Changing a minibinder's side chains against a 2'-5' RNA ligase

The target is a 2'-5' RNA ligase from Beutenbergiaceae.

Target sequence: MTEQTLSFRSPFADGTSVGVAIEVPSPYREWLRDLRERFATDADTEIIPPHITLVPPVTLPTYDLTDVEKQLRAAARSVAPFTVELAGSGSFRPTTQVVYAALARGAASCDRLQEASRRGPLELDLRFDYHPHVTVAHDVPPEDLDAAETELEHFRAQFEATSFVLYELGPDGVWHTIRTFDLVGRDHLG

Starting binder sequence: MEFTEEEKKEVYEELEEALREMYPHLSEERIRRKLNFNFDFMIEQIENGVSFEDFVEYLVWYTF

Backbone model:
């Protein structure tokens, strides 16, 4: 198998590409979307609203999402609605060329939710710690990353996370919401 | 430090081809942007024995 590690069974190969995230609500959604568009991050072919990733893009070998939806309903029952506070900027530099809006509150609930979501059909091995964030700029020159970091320095948002969504990548390069899952747990984050 | 500049050029070409297969919906320019801005990270992962599948998953988590 001469290409086994570089080309086959990739997250974006044949099959259904899905992702799971908490959406950032209005009015913060529009502000962050405008900022992301100014830096031309993913705007032209992987259009997705500002969000906190719970399960990143993965390709499933089926178009039948019944088991995925079942797992996500179970995840939704395990976490109660919780407060998200976004405060200031962060960067994964020098490791990856990313600037993001940082979470001041809600990270532990996001962590529990991503763990519950990544079971069964969406199982992924993590070789790194989960760090919830809202990506604003990536794959752009360093001066644009610096500009994005400066723009975000005083950004503040606070909202109740009451649901998360399952996205599917369409042939047009746009991520479409195909299901919303309401958080109905009684989790005290303990 | 483990790759010469000539070896890095060869790795670059292999990664470019792999990224085109992974992101068939992106233009050649967008593929090169992803490669150019993440190349040092990718080289470091390869030098540490990390498979392409594993370190691309890492990039996806942090950029998505």
């Amino acid at each position: 198998m001469t290409e086994q590690t570089l080309s086959f069974r990739s997250p974006f190969a044949d099959g259904t590409s899905v992702g799971v995230a908490i959406e950032v609500p209005s009015p913060y959604r529009e502000w962050l979307r405008d900022l992301r568009e100014r830096f031309a991050t993913d705007a032209d072919t992987e259009i997705i609203p500002p969000h906190i990733t719970l399960v990143p893009p993965v390709t499933l070998p089926t178009y039948d999402l019944t088991d995925v939806e079942k797992q996500l309903r179970a995840a939704a029952r395990s976490v109660a609605p919780f407060t998200v506070e976004l405060a200031g900027s962060g960067s994964f530099r020098p490791t990856t060329q990313v600037v993001y809006a940082a979470l001041a509150r809600g990270a532990a609930s996001c962590d529990r939710l991503q763990e519950a979501s990544r079971r069964g059909p969406l199982e992924l091995d993590l070789r790194f710690d989960y760090h919830p964030h809202v990506t604003v700029a990536h794959d752009v020159p360093p001066e644009d990353l610096d500009a994005a970091e400066t723009e975000l320095e005083h950004f503040r948002a606070q909202f109740e996370a009451t649901s998360f969504v399952l996205y599917e990548l369409g042939p047009d390069g746009v991520w479409h919401t195909i299901r919303t899952f309401d958080l109905v747990g009684r989790d005290h984050l303990g | 430090m483990e790759f010469t500049e000539e070896e890095k050029k060869e790795v670059y070409e292999e990664l470019e081809e792999a990224l085109r297969e992974m992101y068939p919906h992106l233009s050649e320019e967008r593929i090169r942007r992803k490669l150019n801005f993440n190349f040092d990270f990718m080289i470091e992962q390869i030098e540490n024995g990390v498979s392409f599948e594993d370190f691309v998953e890492y990039l996806v988590w942090y950029t998505f």

All structures and binding outcomes here are computed predictions, not laboratory measurements.

Problem. Binder F37, in helix 2, rests against target D139, V140 and P141. Binder Y62, in helix 3, touches target F92, T96 and F128, and its backbone hydrogen-bonds to target H133 and T135. How does predicted affinity change with F37Q and Y62H?

Solution. It holds steady, and the starting binder remains the working design. Q37 loses target P141 but hydrogen-bonds to the backbone of V140. H62 keeps only target F92 and F128. The gains and losses may cancel.

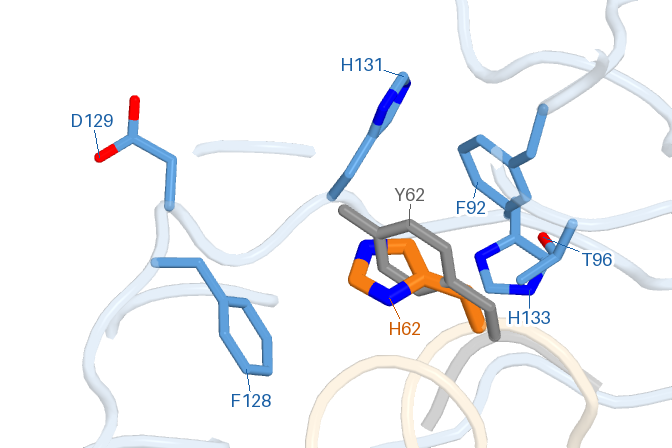
Y62H, old side chain in gray and new in orange, with target residues including F92, T96 and F128 in blue. Throughout, dashed lines are the polar contacts of just the one model drawn; only those that persist from model to model count as bonds in the text.

Problem. In helix 3, binder E57 grazes target L124 and D125, while binder W61 lies against target L54, P56, R118, L124, L126, F128 and Y130. Is the E57Q, W61Y variant predicted to be at least as good as the working design?

Solution. Yes, it is predicted to surpass it, and both mutations are kept. Q57 hydrogen-bonds to the backbone of target D125, and losing its charge may ease repulsion there. Y61 contacts target T53, P56, F128, Y130 and H133 and hydrogen-bonds to the H131 backbone. Either mutation could explain the gain.

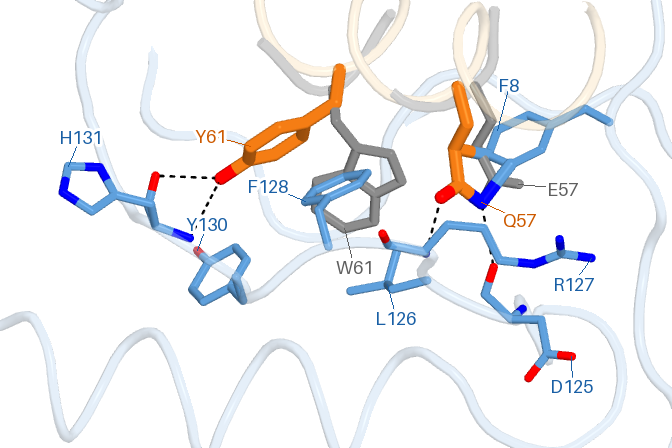
W61Y and E57Q with target D125, F128, Y130 and H131.

Problem. Binder F37 touches target D139 through P141. Binder F64, the last residue, sits among target I48, H51, T53, P57 and W175. Is the F37M, F64Y variant worth synthesizing for tighter binding?

Solution. No, it is predicted to bind worse and is set aside. M37 keeps the old neighbors and adds target Q97. Y64 hydrogen-bonds to target E46 and reaches F12, but leaves I48 and W175. These contacts do not reveal which mutation is costly.

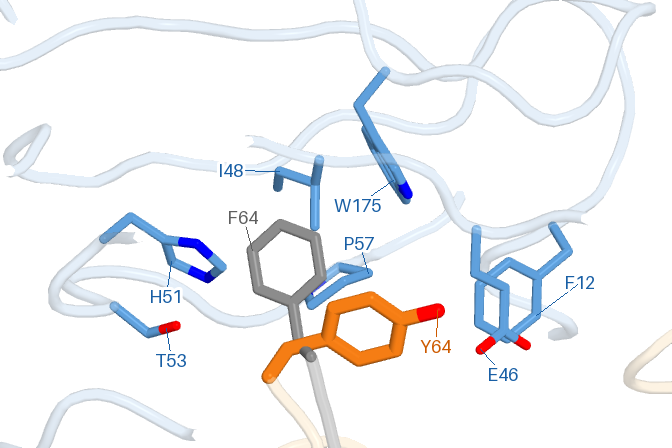
F64Y with target F12, E46, I48, P57 and W175.

Problem. Binder F41, in helix 2, leans on target T95, and binder F64 occupies the site around target I48 and P57. How would F41S with F64Y change engagement with the target?

Solution. Predicted engagement is about the same, so neither mutation is kept. S41 still touches target T95 and hydrogen-bonds to its backbone. Y64 again bonds to target E46, this time retaining I48 and W175. A large ring at binder position 41 appears dispensable in this pairing.

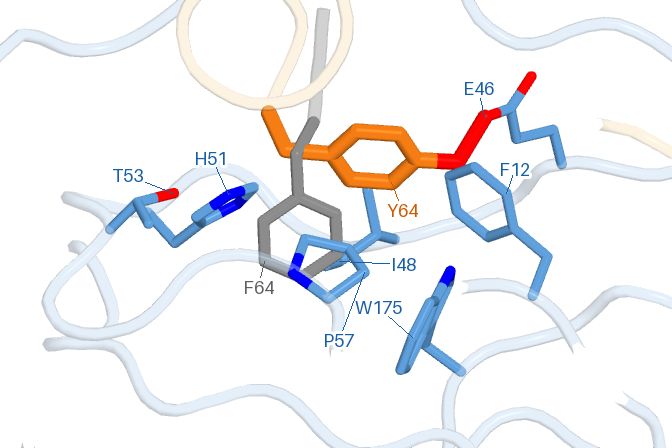
F64Y with target E46, I48, H51, P57 and W175.

Problem. Binder R33, in helix 2, hydrogen-bonds to the backbone of target D139. Binder T63, in the tail, touches target H138 and makes a backbone hydrogen bond with it. Describe the predicted effect of R33P and T63I on affinity.

Solution. Predicted affinity falls sharply, and the variant is dropped. It has no reliable placement on the target, so its contacts cannot be read. Proline may disrupt the helix, and isoleucine may crowd the tail.

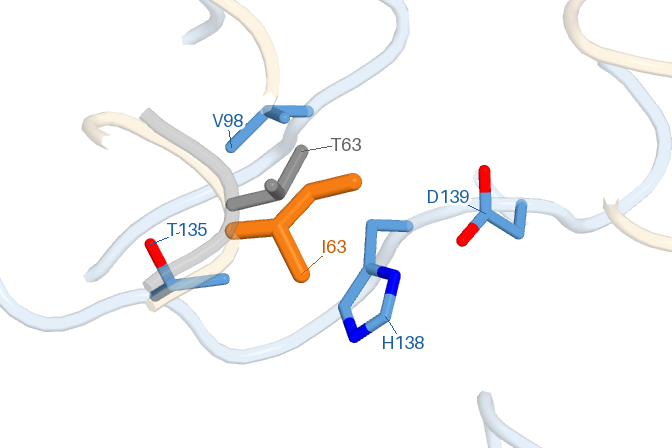
T63I with target V98, T135, H138 and D139.

Problem. Binder P24, in the loop after helix 1, touches target F12. Binder Y61 lies among target P56, F128, Y130 and their neighbors. Does the P24I, Y61Q variant at least match the working design?

Solution. No, it is predicted to fall far short and is discarded. I24 only brushes target L169. Q61 contacts target L126 and F128, bonding to the latter's backbone, but loses P56 and Y130. Binder F64 also loses its backbone bond to target H51. Glutamine probably fills this largely hydrophobic patch less well than a ring.

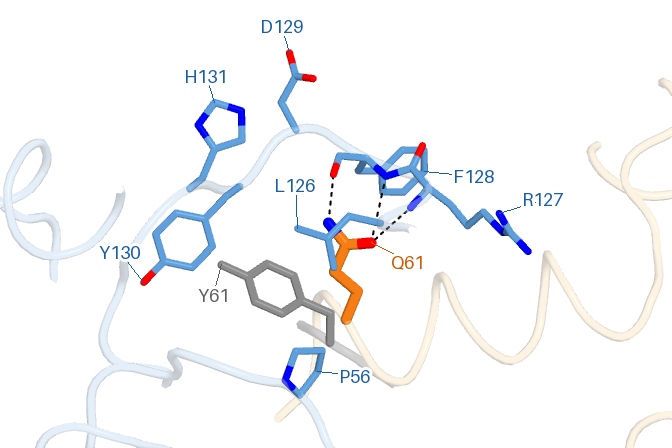
Y61Q with target P56, L126, F128 and Y130.

Problem. Binder Q57 hydrogen-bonds to the backbone of target D125. Binder F64 fits among target I48, H51, T53, P57 and W175. Would a variant with Q57N and F64I be worth making for tighter binding?

Solution. No, weaker binding is predicted, and the working design stands. N57, apparently too short, loses the bond and just grazes target F128. I64 touches only target F12 and P57, and its backbone bond to H51 is gone. Both losses plausibly contribute.

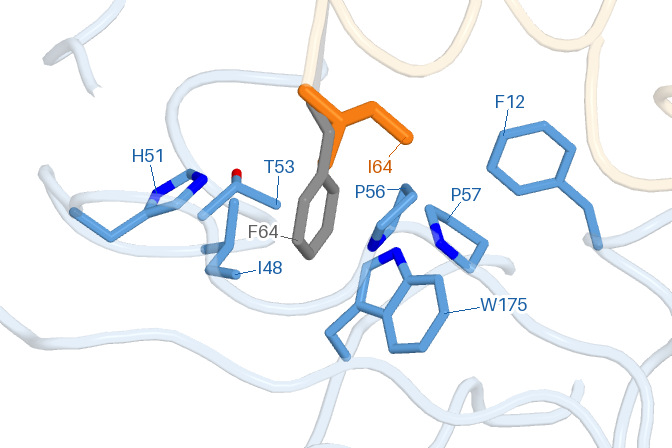
F64I with target F12, I48, H51, P57 and W175.

Problem. Binder H25, in the loop after helix 1, touches target F12 and E46. Binder F64 lies against target I48, P57 and W175, among others. What would H25F and F64Y do to engagement?

Solution. They strengthen predicted engagement, and both join the working design. The binder repositions, with F25 against target S17, P57 and W175. Y64 touches target I48 and P57, bonds to E46, and makes backbone bonds to H51 and T53. Since F64Y brought no gain with other partners, the hydrophobic F25, or the combination, probably matters.

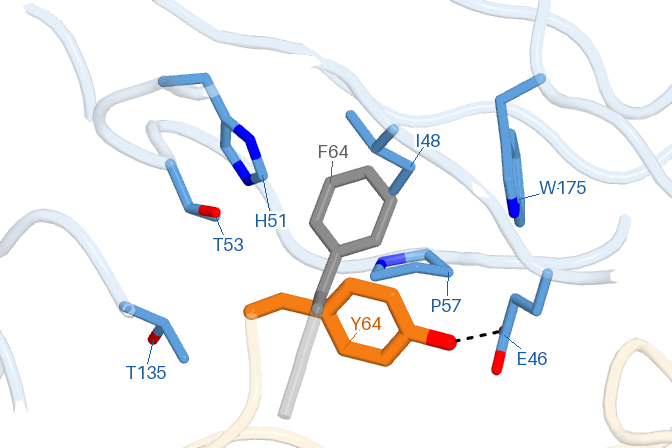
F64Y with target E46, I48, H51, T53 and P57.

Problem. Binder L26, in the same loop, lightly touches target E46. Binder Y61 now rests on target P56, L126 and F128. How does predicted affinity respond to L26Y and Y61E?

Solution. It drops steeply, and neither mutation is kept. Y26 meets target D44, while E61 bonds to the backbone of target R127 and F128. The binder moves, and its F25 leaves target S17 and P57. As with glutamine, backbone bonds seem a poor substitute for the ring at binder position 61.

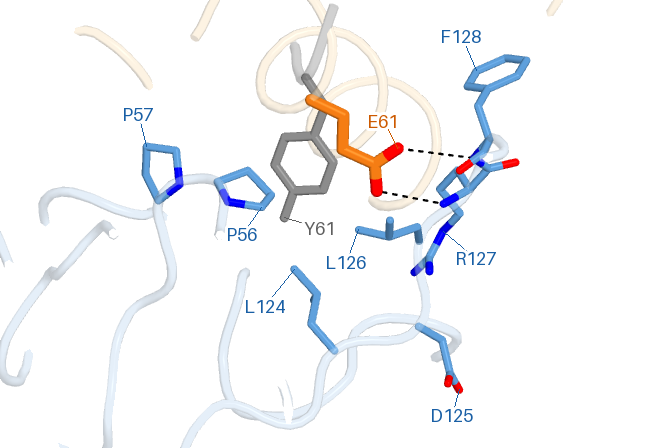
Y61E with target P56, L126, R127 and F128.

Problem. Binder F25 covers target S17, P57 and W175. Binder Y64 bonds to target E46 and touches I48 and P57. Can the F25L, Y64H variant equal the working design?

Solution. No, it is predicted to bind far worse and is set aside. The binder settles differently, with L25 touching target G173 instead. H64 keeps target P57 and its backbone bonds but loses E46 and I48. Both positions seem to benefit from larger aromatic side chains, though their effects cannot be separated.

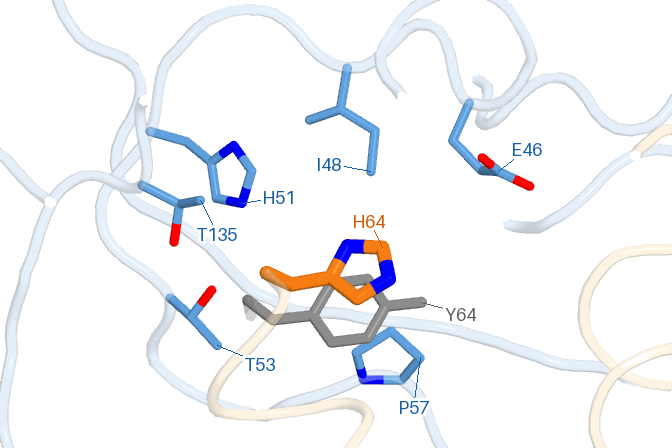
Y64H with target E46, I48, H51, T53 and P57.

Problem. Binder E21, in helix 1, has no consistent partner on the target. Binder D54, in helix 3, forms a salt bridge with target R127. Is the E21P, D54N variant worth synthesizing to tighten binding?

Solution. No, much weaker binding is predicted, so it is dropped. P21 grazes target F12. Neutral N54 still touches target R127 but cannot form the salt bridge. The binder shifts, taking its F25 off target S17 and P57. The lost charge pair, a proline-distorted helix, or both may be responsible.

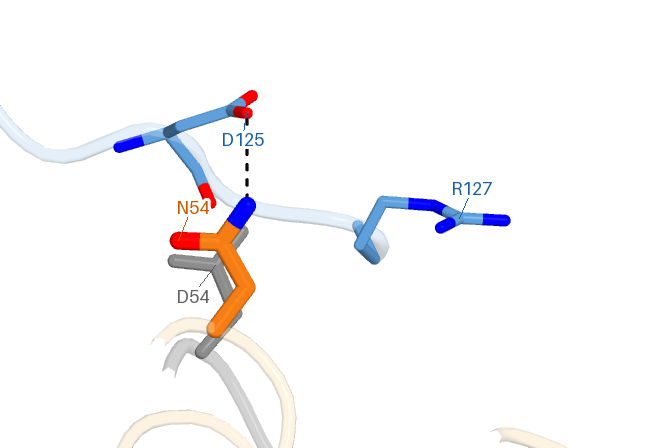
D54N with target D125 and R127, the old binder overlaid on the new pose.

Problem. Binder Y58, in helix 3, contacts target T95 and F128. Binder T63 touches target H138 and makes a backbone bond to T135. How would Y58I and T63S alter engagement?

Solution. Predicted engagement strengthens, and both mutations are carried forward. I58 keeps target F128 but leaves T95, while S63 preserves threonine's contacts. No new contact explains the gain, although smaller side chains might let the binder's end sit more comfortably.

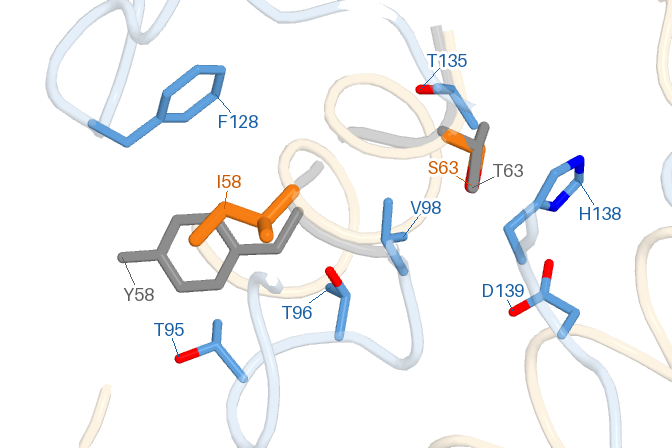
T63S and Y58I with target T95, F128, T135 and H138.

Problem. Binder L59, in helix 3, brushes target T96. Binder Y62 touches target F92, F128 and H131, with a backbone bond to H133. Describe the change in predicted affinity from L59V and Y62Q.

Solution. Predicted affinity rises, and this becomes the working design. V59 still only brushes target T96. Q62 gives up target F128 and H131, keeps F92 and H133, and hydrogen-bonds to T96. Binder Y61 gains contact and a hydrogen bond with target P57. The new bonds may help, but neither mutation is tested alone.

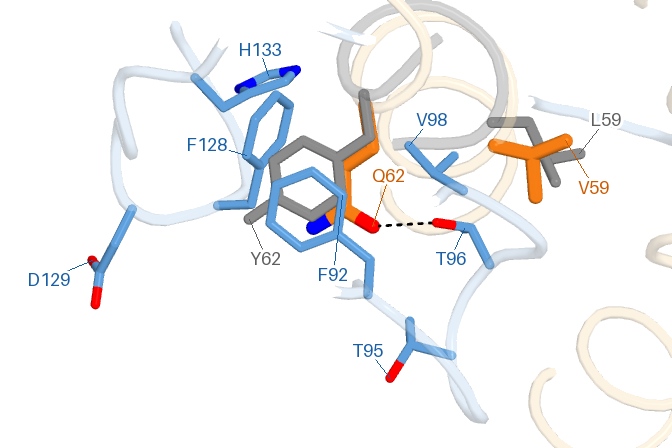
Y62Q and L59V with target F92, T96, F128 and H133.

Problem. Binder R20, in helix 1, makes no lasting contact with the target. Binder S27, in the following loop, makes a backbone hydrogen bond to target E46. Does the R20L, S27T variant reach the working design's level?

Solution. No, it is predicted to fall well below, and is discarded. Neither new residue holds a contact, and binder Y61 loses target P57 and L124. Branched threonine may disturb the loop, but the contacts only partly explain so large a drop.

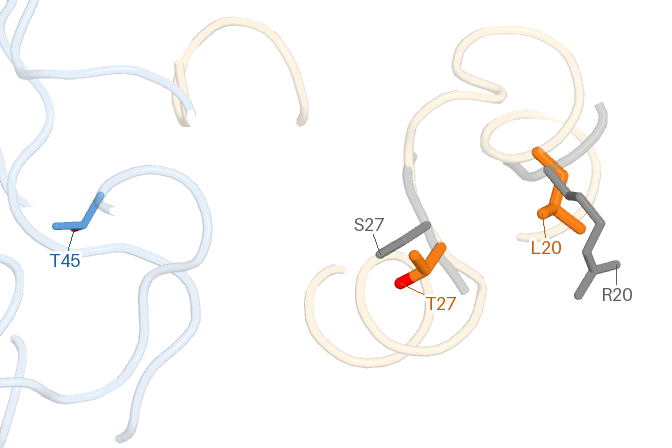
S27T and R20L with target T45.

Problem. Binder A18, in helix 1, has no regular target partner, while binder F37 rests on target D139, V140 and P141. Is a variant with A18I and F37M worth making for tighter binding?

Solution. No, it is predicted to bind worse and is not kept. I18 gains no partner, and M37 loses target P141. Flexible methionine may fit this surface less well, or isoleucine may disturb the binder's own packing.

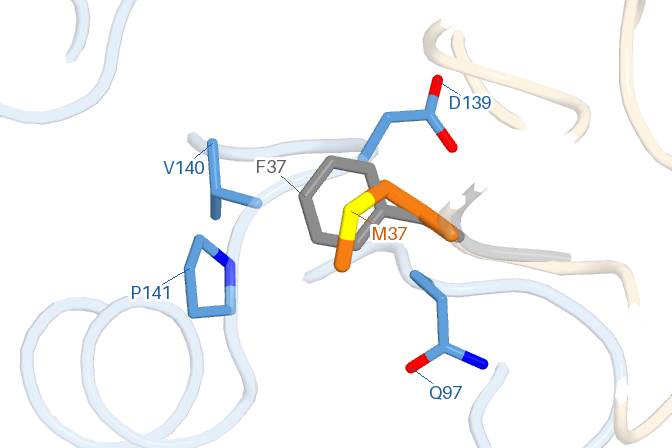
F37M with target Q97, D139, V140 and P141.

Problem. In helix 2, binder F37 contacts target D139 through P141, and binder E44 has no persistent target contact. How would F37M with E44D affect engagement?

Solution. Predicted engagement weakens, and the working design stays. D44 gains no partner, M37 again misses target P141, and binder R33 loses its bond to the target D139 backbone. The recurrence casts suspicion on methionine, though aspartate is also less suited to a helix than glutamate.

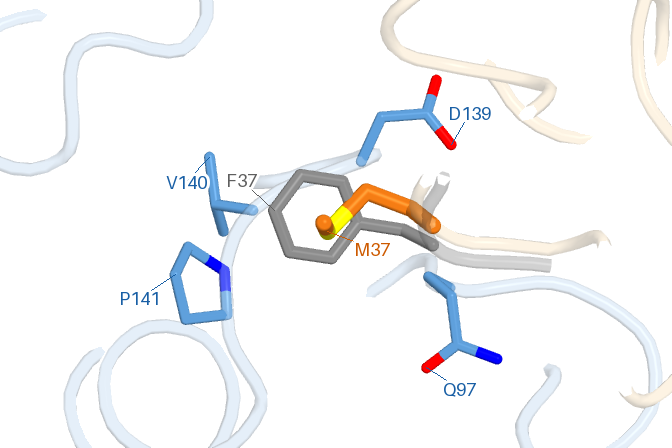
F37M with target D139, V140 and P141.

Problem. Binder F37 lies along target D139 through P141. Binder Q62 touches target F92, bonds to T96 and makes a backbone bond to H133. What happens to predicted affinity with F37M and Q62G?

Solution. It falls sharply, and neither mutation is kept. M37 retains phenylalanine's neighbors, while G62 makes only backbone bonds, to target H133 and T135. The binder moves, and its Y61 no longer rests on target P57. The drop exceeds those of the other F37M variants, suggesting that binder position 62 needs a side chain.

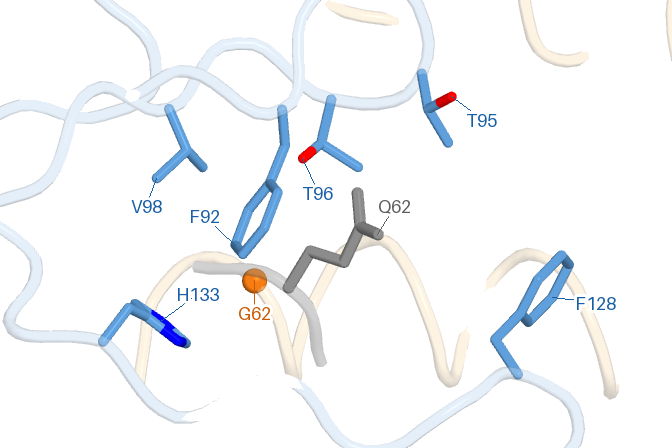
Q62G with target F92, T96 and H133.

The best design overall carries H25F, E57Q, Y58I, L59V, W61Y, Y62Q, T63S and F64Y. Its interface is modelled confidently, and it is predicted to bind far better than the starting binder.

Final binder sequence: MEFTEEEKKEVYEELEEALREMYPFLSEERIRRKLNFNFDFMIEQIENGVSFEDFVQIVVYQSY

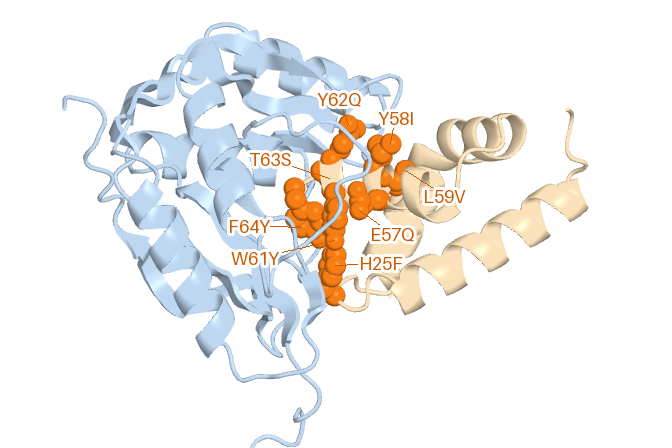
The final complex, target in pale blue and binder in pale orange, with side chains that differ from the start as orange spheres.

Because mutations came in pairs, individual preferences remain inferences. The predictions favor aromatic side chains around target P57: binder F25 toward target W175, binder Y61 against target P56 and F128, and binder Y64 beside target I48, bonding to E46. They favor glutamine at binder positions 57 and 62, reaching the target D125 backbone and T96. Smaller residues suit binder positions 58, 59 and 63, and the tail's backbone bonds to target H51, T53 and T135.

The favored design also keeps binder D54 paired with target R127, binder S27 and R30 at target E46, and binder R33, K34, F37 and N38 around target D139. The predictions caution against glutamine or glutamate at binder position 61, leucine at 25, isoleucine or histidine at 64, glycine at 62, methionine at 37, and proline within the helices.